Researcher: This site on the transcriptional regulator SlyA mixes hydrophobic side chains with exposed backbone and charges of both signs. A binder has to cover the greasy parts without leaving polar groups buried and unpaired.

The target sequence is: MYLKGTLNLTSHAEKRTHQSQTTSENRENTGKRIAAVARQWRTALDGRLKPTGLSQAKWLVLLDIKRQGEGRLQKELAKNLGVEGPTLVRTLDALEAIELVQRRSGITDRRAKTVHLTERAHALVGEVEQSAAHLREEILDGITSNDMEVFLTVLDRMSSNIKNLNQSSAD

The starting 66-residue minibinder is: DDDDDDDEFFFEAVKNIAREREGVDGDDARRAARAILSSLSEEQLAIAKFIFFPFGPKALAKFLSQ

Modelled complex:
Amino acid sequence: MYLKGTLNLTSHAEKRTHQSQTTSENRENTGKRIAAVARQWRTALDGRLKPTGLSQAKWLVLLDIKRQGEGRLQKELAKNLGVEGPTLVRTLDALEAIELVQRRSGITDRRAKTVHLTERAHALVGEVEQSAAHLREEILDGITSNDMEVFLTVLDRMSSNIKNLNQSSAD
Amino acid sequence: DDDDDDDEFFFEAVKNIAREREGVDGDDARRAARAILSSLSEEQLAIAKFIFFPFGPKALAKFLSQ
């Protein structure tokens, strides 16, 4: 009796303490878990990009041209990417040499070069986008629509909380 | 080579963020960028690069401000 009664009290108290510690550990590990999954996802994507032979910098440039629209000025592309003009020029030279971009001089200002994707670049980006989409579906396999909705809502709440912290600190 | 491209783009993005935050240019911006990078753990540095390349310099700036 006294041993069983002791076990019940100990087990009940230990269960509450364990559950509280587990909840605290889960909250403490949330950021690390998000970062780890993000890294694992990127590593898988890099494996799908590796056969193209393009660096991440070259992909960043190609995707930005596609996203922002072709025919934008070279200097605006450098500004949007946050890099120096000469650094972008070297990358564009390499992309032009493998026929993924084409530069054209401006009509009124020959220094004002515009940047365009070639048909080969459009095809390559399309293949990679399709591979990225297939990878996404593989990674999300087995996740129900309800779980995904809850997950995205939680992510939105966390993003909003972080934004609120930055606004409060700006005072 | 390709790794040099990535490192150069990443450093310049950090430098631009430092320039915007500190109001500095040139060598002062480079020193500020190095200070930011030296304050990061190896894991944090890997995360910063992981954020920059798929999501761009604005996302990187958000990460570095935390």

Modeller: Every structure and every gain or loss in binding here is computed, with no measurement to confirm it. Each step mutates the best binder so far, called the parent sequence.

Researcher: How does Glu8Trp with Phe53Gln stack up against the start?

Modeller: Far behind it in predicted binding. Binder Glu8, in helix 1, hydrogen-bonds to target Thr87 and pairs with Arg90, while binder Phe53, in helix 3, covers target Gln56, Ala57 and Leu60. The variant cannot be placed reliably, so lost charge pairing and hydrophobic cover are only plausible causes.

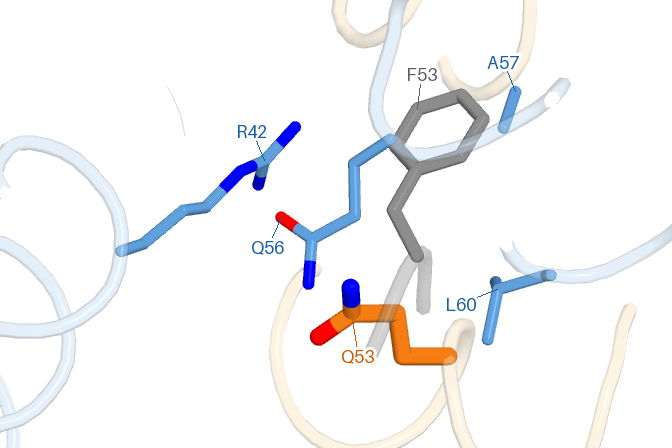
Phe53Gln near target Gln56, Ala57 and Leu60, with the old side chain gray, the new one orange and target residues blue. Each close-up shows one of several predicted models, with close polar atoms joined by dashes; the description keeps to bonds found in a majority of the models.

Researcher: Is Asp6Tyr with Glu8Trp predicted to bind more strongly?

Modeller: No, it is predicted to bind more weakly. Binder Asp6 hydrogen-bonds to the backbone of target Gln56 and Ala57, a job suited to a short carboxylate. Two bulky rings probably cannot replace the acids' polar bonds, though their placement is uncertain.

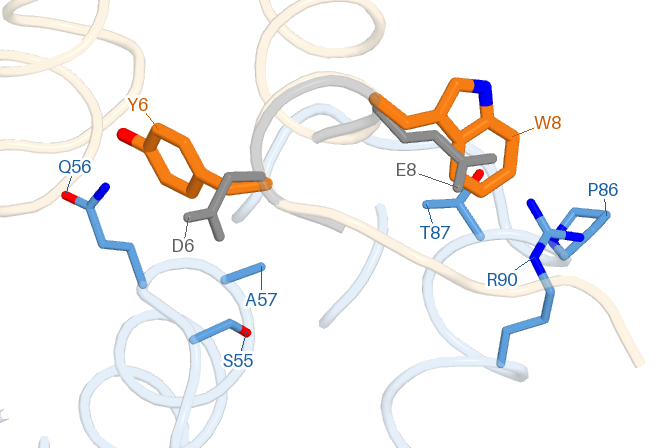
Asp6Tyr and Glu8Trp laid onto the earlier pose, near target Gln56, Ala57, Thr87 and Arg90.

Researcher: In brief, what does Asp6Leu with Phe53Gln do to binding?

Modeller: A large predicted decline. Both original residues meet target Gln56 and Ala57, one through hydrogen bonds and one through its ring. No dependable structure emerges, but swapping their polar and nonpolar characters may spoil both contacts.

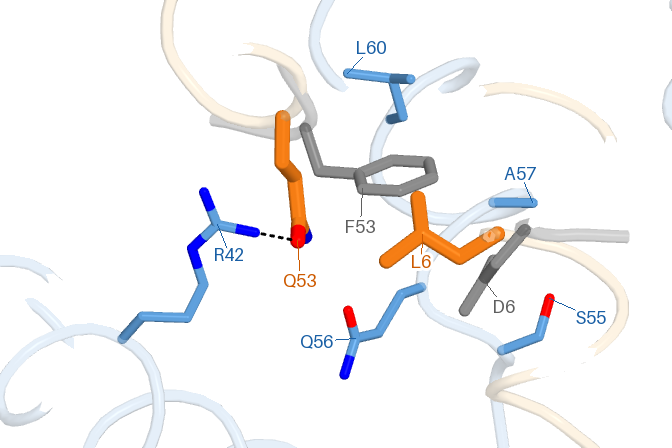
Phe53Gln and Asp6Leu near target Gln56, Ala57 and Leu60.

Researcher: Is Glu12Trp with Phe53Gln an upgrade?

Modeller: No, a large predicted downgrade. Binder Glu12 lies against target Val83 and hydrogen-bonds to Thr87 and the Glu84 backbone; the variant's arrangement is unresolved. Every pair containing Phe53Gln falls sharply, which casts suspicion on it without isolating it.

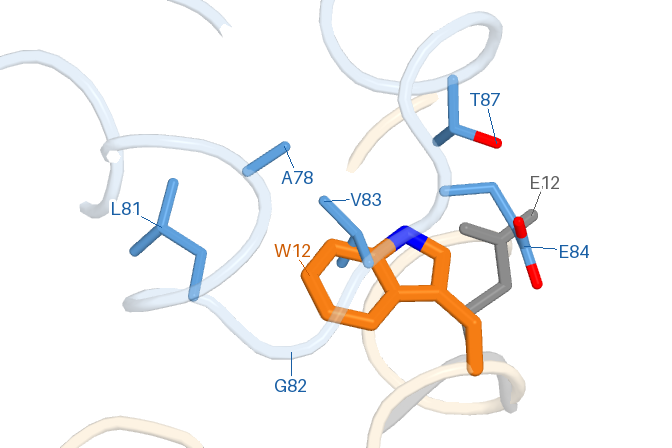
Glu12Trp laid onto the earlier pose, near target Val83, Glu84 and Thr87.

Researcher: Following Asp5Glu and Pro54His, how does the binder compare?

Modeller: It is predicted to bind far better, and becomes the parent sequence. Binder Glu5 keeps the salt bridge to target Lys58, adds hydrogen bonds to Ser55 and Thr91, and rests against Ala57 and Thr91. Its extra methylene plausibly supplies the reach. Binder His54 trades proline's contact with target Arg42 for glancing ones with Asp46, Leu49, Gln56 and Arg67, and binder Phe50 leaves target Ala38. The contacts point toward Asp5Glu, but the gain belongs to the pair.

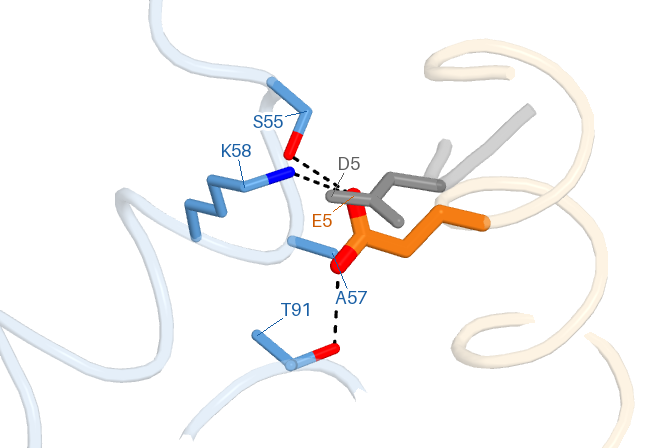
Asp5Glu near target Ser55, Ala57, Lys58 and Thr91.

Researcher: Where does Glu8Phe with His54Phe stand against the parent sequence?

Modeller: Far behind, by prediction. Phenylalanine cannot reproduce binder Glu8's bonds to target Thr87 and Arg90, and it may suit the partly charged surroundings of binder position 54 poorly. Without a trustworthy structure, both remain inferences.

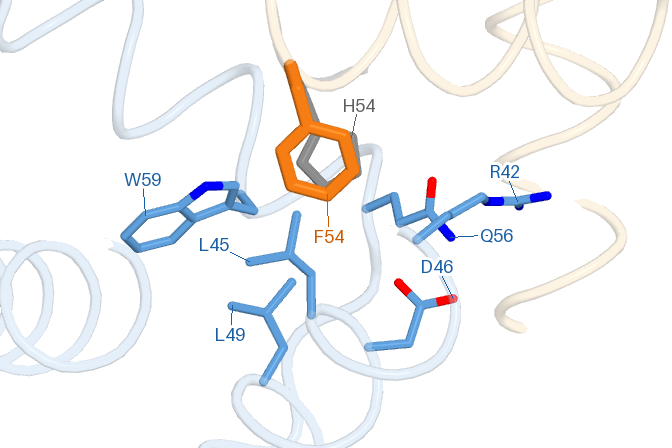
His54Phe near target Arg42, Asp46, Leu49 and Gln56.

Researcher: Is Glu12Tyr with Gln66Leu expected to bind more strongly?

Modeller: No, it is expected to bind far more weakly. Binder Gln66, at the chain's end, has no lasting target contact, so I suspect the loss of binder Glu12's hydrogen bonds. Where the tyrosine would sit is unclear.

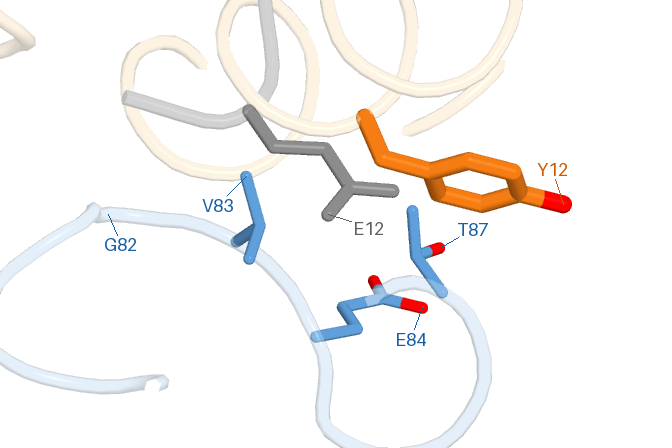
Glu12Tyr near target Val83, Glu84 and Thr87.

Researcher: What is the short verdict on Asp6Tyr with Ile47Met?

Modeller: A steep computed decline. Binder Ile47 only grazes target Arg42, whereas binder Asp6 holds the target backbone. Losing that hold seems the likelier cause, although the variant has no settled placement.

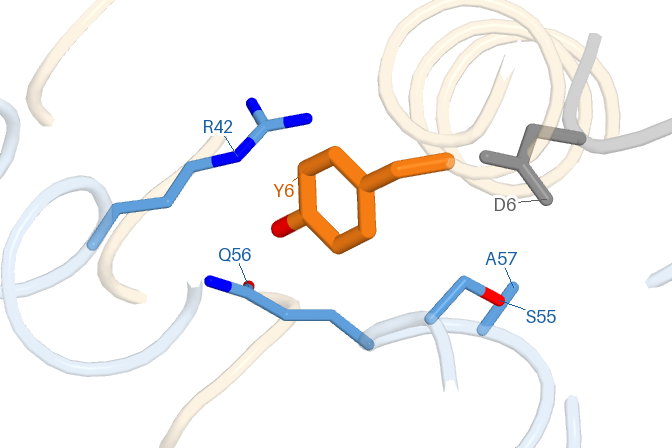
Asp6Tyr near target Ser55, Gln56 and Ala57.

Researcher: Does His54Gly with Pro57Tyr count as an upgrade?

Modeller: Yes, a predicted upgrade, and both mutations enter the parent sequence. In helix 4, binder Pro57 lies against target Leu81; tyrosine covers Gly82 too. A broad ring plausibly suits the backbone that a glycine leaves exposed. Binder Gly54 retains only a faint touch on target Arg67, and binder Asn16 stops resting on target Gly82. Neither mutation's share is isolated.

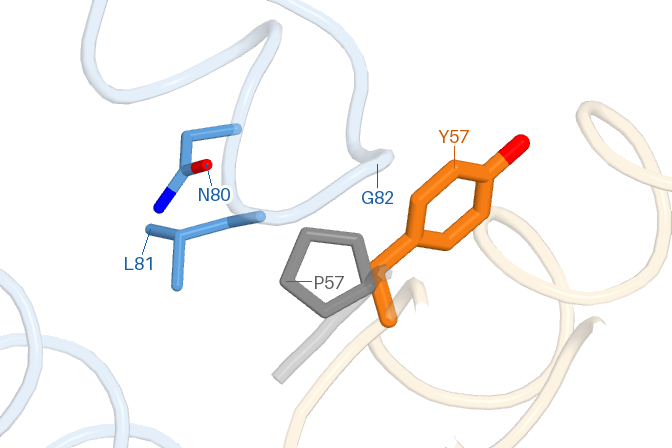
Pro57Tyr near target Asn80, Leu81 and Gly82.

Researcher: After Glu8Phe and Tyr57Pro, how does binding compare?

Modeller: It is modelled as far worse. Binder Phe8 finds no stable partner, giving up target Thr87 and Arg90, and binder Pro57 reaches target Leu81 but not Gly82. Either loss could contribute.

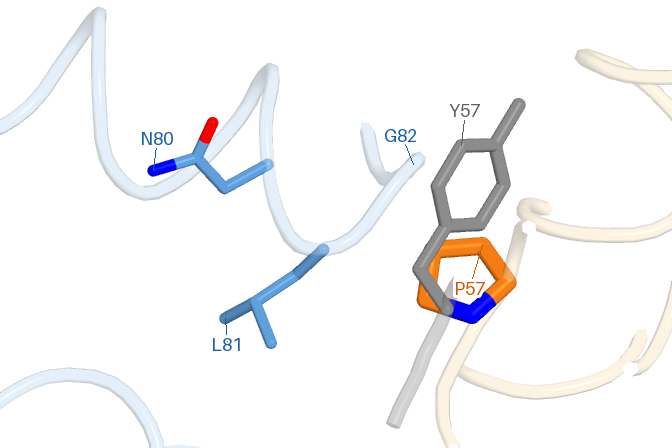
Tyr57Pro near target Asn80, Leu81 and Gly82.

Researcher: How does Gly56Ile with Tyr57His stack up?

Modeller: Far behind in the predictions. Binder loop position 56 loses its light touch on target Leu60, and binder His57 exchanges cover of target Leu81 and Gly82 for a hydrogen bond to the Asn80 backbone. Binder Phe53 gains a backbone bond to target Arg42 but yields target Leu60 to binder Phe55. Replacing a flexible glycine may reshape the loop.

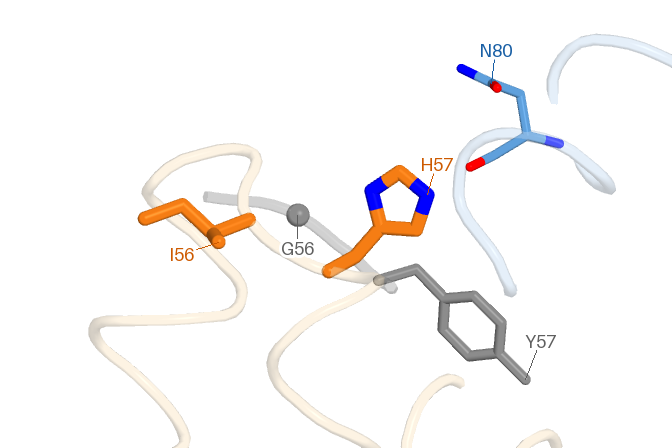
Tyr57His and Gly56Ile with target Asn80, the old binder laid onto the new pose.

Researcher: Is Ile47Tyr with Phe53Met predicted to bind more tightly?

Modeller: No, its computed binding is far weaker. Binder Met53 keeps target Gln56 and Leu60 but loses Ala57, while binder position 47 shifts a marginal contact from target Ala35 to Ala38. This suggests that phenylalanine's shape matters as well as its hydrophobicity, though the tyrosine may share the blame.

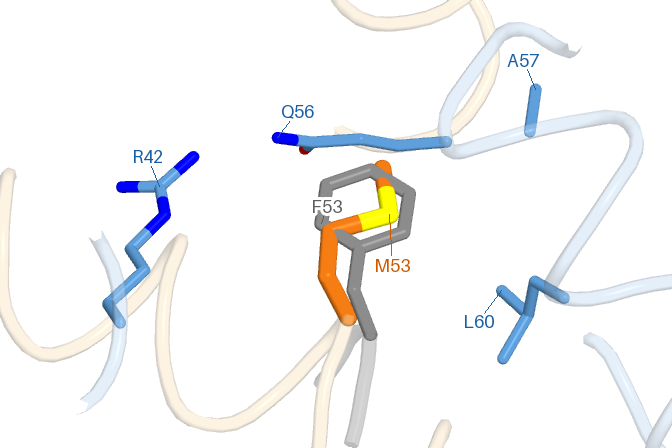
Phe53Met near target Gln56, Ala57 and Leu60.

Researcher: Sum up the effect of Ala13Tyr with Gln66His.

Modeller: A large predicted decline. Binder Ala13 forms a backbone-to-backbone hydrogen bond with target Gly82, while binder Gln66 has no regular partner. Such a close approach may leave no room for tyrosine, but no reliable structure shows this.

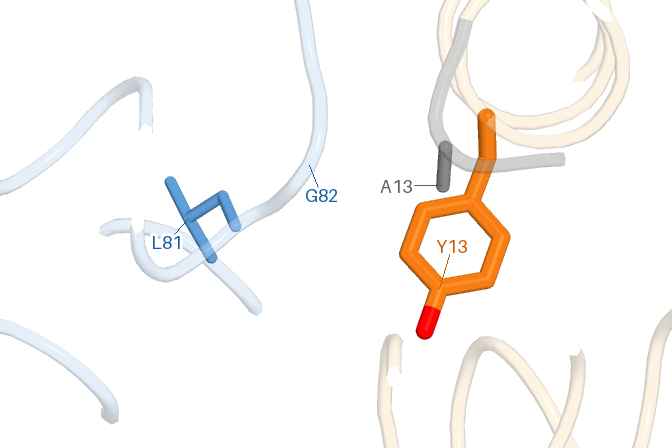
Ala13Tyr near target Leu81 and Gly82.

Researcher: Is Phe9Met with Glu43Lys an upgrade?

Modeller: No, a severe computed downgrade. Binder Phe9 nestles among target Ala57, Val61, Val83, Thr87 and Thr91; methionine keeps only Ala57 and Thr91. Binder Glu8, Ala13 and Lys15 also lose their bonds to target Thr87, Gly82 and Glu84 respectively, and binder Glu12 approaches the like charge of target Glu84. Binder position 43 skims target Arg39 either way, though lysine could be repelled there. The ring may help seat the whole helix.

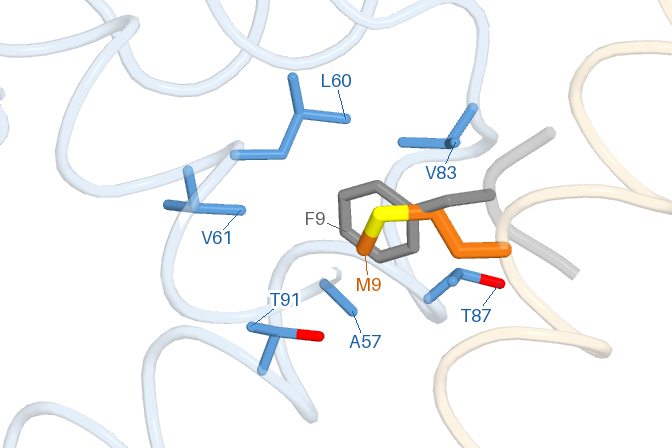
Phe9Met near target Ala57, Val61, Val83, Thr87 and Thr91.

Researcher: Following Asp6Ile and Phe52Trp, how does the binder compare?

Modeller: It is expected to bind far worse. Isoleucine's side chain cannot make binder Asp6's hydrogen bonds to target Gln56 and Ala57, and tryptophan may crowd the spot where binder Phe52 meets target Leu60. How this variant docks is uncertain, so both explanations are tentative.

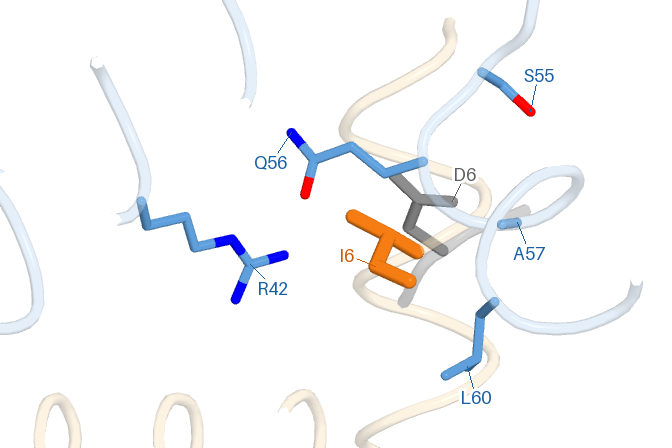
Asp6Ile near target Ser55, Gln56 and Ala57.

Researcher: Where does Glu8Thr with Lys49Tyr stand?

Modeller: Roughly level in predicted binding, so the parent sequence stays. Binder Thr8 only brushes target Thr87 and lacks the Arg90 salt bridge. Binder Tyr49 just reaches target Gln56, whereas lysine has no persistent partner. That salt bridge may therefore be dispensable, unless the tyrosine compensates, and the earlier losses with rings at binder position 8 could reflect bulk or the accompanying mutations.

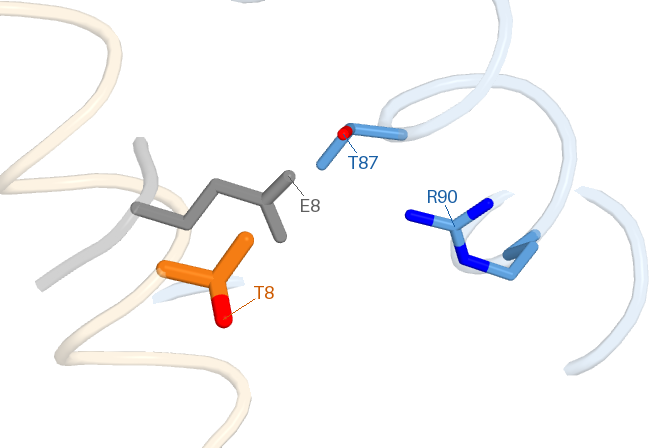
Glu8Thr near target Thr87 and Arg90.

Researcher: Is Asn16Trp with Tyr57Thr predicted to bind more strongly?

Modeller: No, its modelled binding is far weaker. Binder Trp16 leans on target Gly82 in place of asparagine's hydrogen bond to that backbone, and binder Ala13 loses its own bond there. Binder Thr57 bonds to the backbone of target Leu81 but gives up the ring's cover of Leu81 and Gly82. As with histidine, one hydrogen bond may be poor compensation.

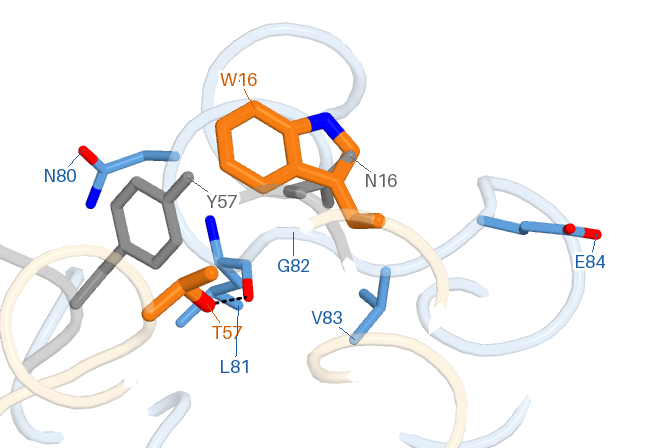
Tyr57Thr and Asn16Trp near target Asn80, Leu81 and Gly82.

Researcher: In a word or two, what comes of Glu12Gln with Gly54His?

Modeller: Predicted improvement, and both join the parent sequence. Binder Gln12 keeps glutamate's contacts with target Val83, Glu84 and Thr87, and its neutral amide plausibly avoids repulsion from Glu84. Binder His54 now hydrogen-bonds to target Asp46 and, through its backbone, to Arg67. Binder Phe50 gains target Leu45, while binder Arg19 loses a salt bridge to target Glu84. Since an earlier gain accompanies removal of this histidine, its own value remains uncertain.

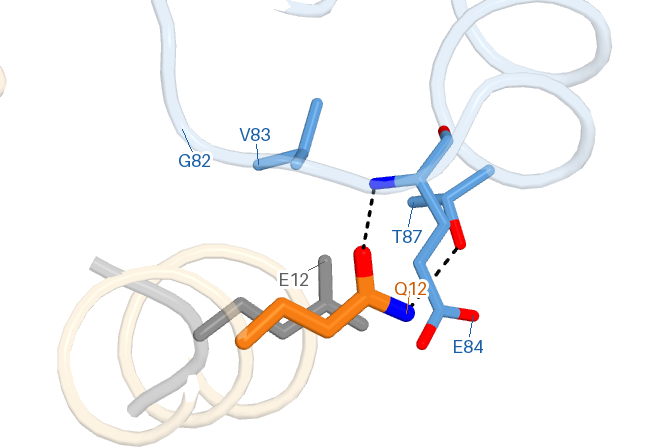
Glu12Gln near target Val83, Glu84 and Thr87.

Researcher: Is Phe9Ala with Ile47Met an upgrade?

Modeller: No, a predicted downgrade. Binder Ala9 only skims target Ala57 and Val83, and binder Glu8 no longer rests against target Thr87. Binder Met47 adds a faint touch on target Ala38 to the one on Arg42. The emptied pocket is the likely cost, though the contacts do not fully explain why this pair suffers less than the one with Phe9Met.

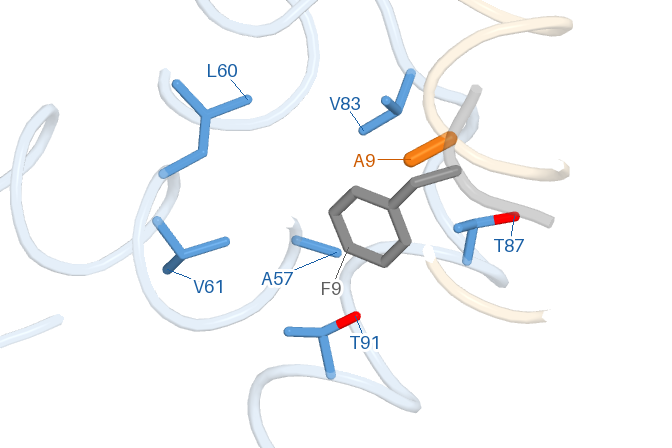
Phe9Ala near target Ala57, Val61, Val83, Thr87 and Thr91.

Researcher: Which design comes out best overall?

Modeller: The one carrying Asp5Glu, Glu12Gln, Pro54His and Pro57Tyr. It is predicted to bind far better than the start, with a confidently modelled interface.

Its sequence is: DDDDEDDEFFFQAVKNIAREREGVDGDDARRAARAILSSLSEEQLAIAKFIFFHFGYKALAKFLSQ

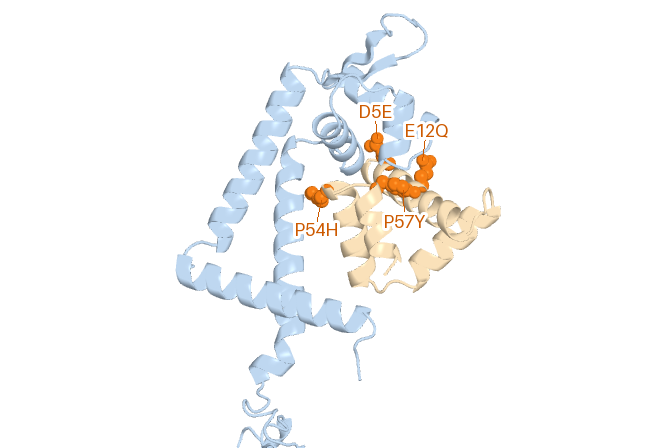
The whole final complex, with the target pale blue, the binder pale orange and the side chains that differ from the start as orange spheres.

Researcher: What does this target want from a binder?

Modeller: The predictions favor aromatic cover in three places: binder Phe9 in the pocket around target Val61 and Val83, binder Phe53 over target Ala57 and Leu60, and binder Tyr57 across target Leu81 and Gly82. Around these, they favor polar groups of suitable reach: binder Glu5 for target Ser55, Lys58 and Thr91, binder Asp6 for the backbone of target Gln56 and Ala57, neutral binder Gln12 beside target Glu84, and perhaps binder His54 for target Asp46.

They disfavor bulky rings at binder positions 6, 8, 12, 13 and 16, aliphatic replacements for binder Asp6, and smaller or more flexible substitutes for the three aromatics. Because the mutations come in pairs, each preference at a single position is an inference.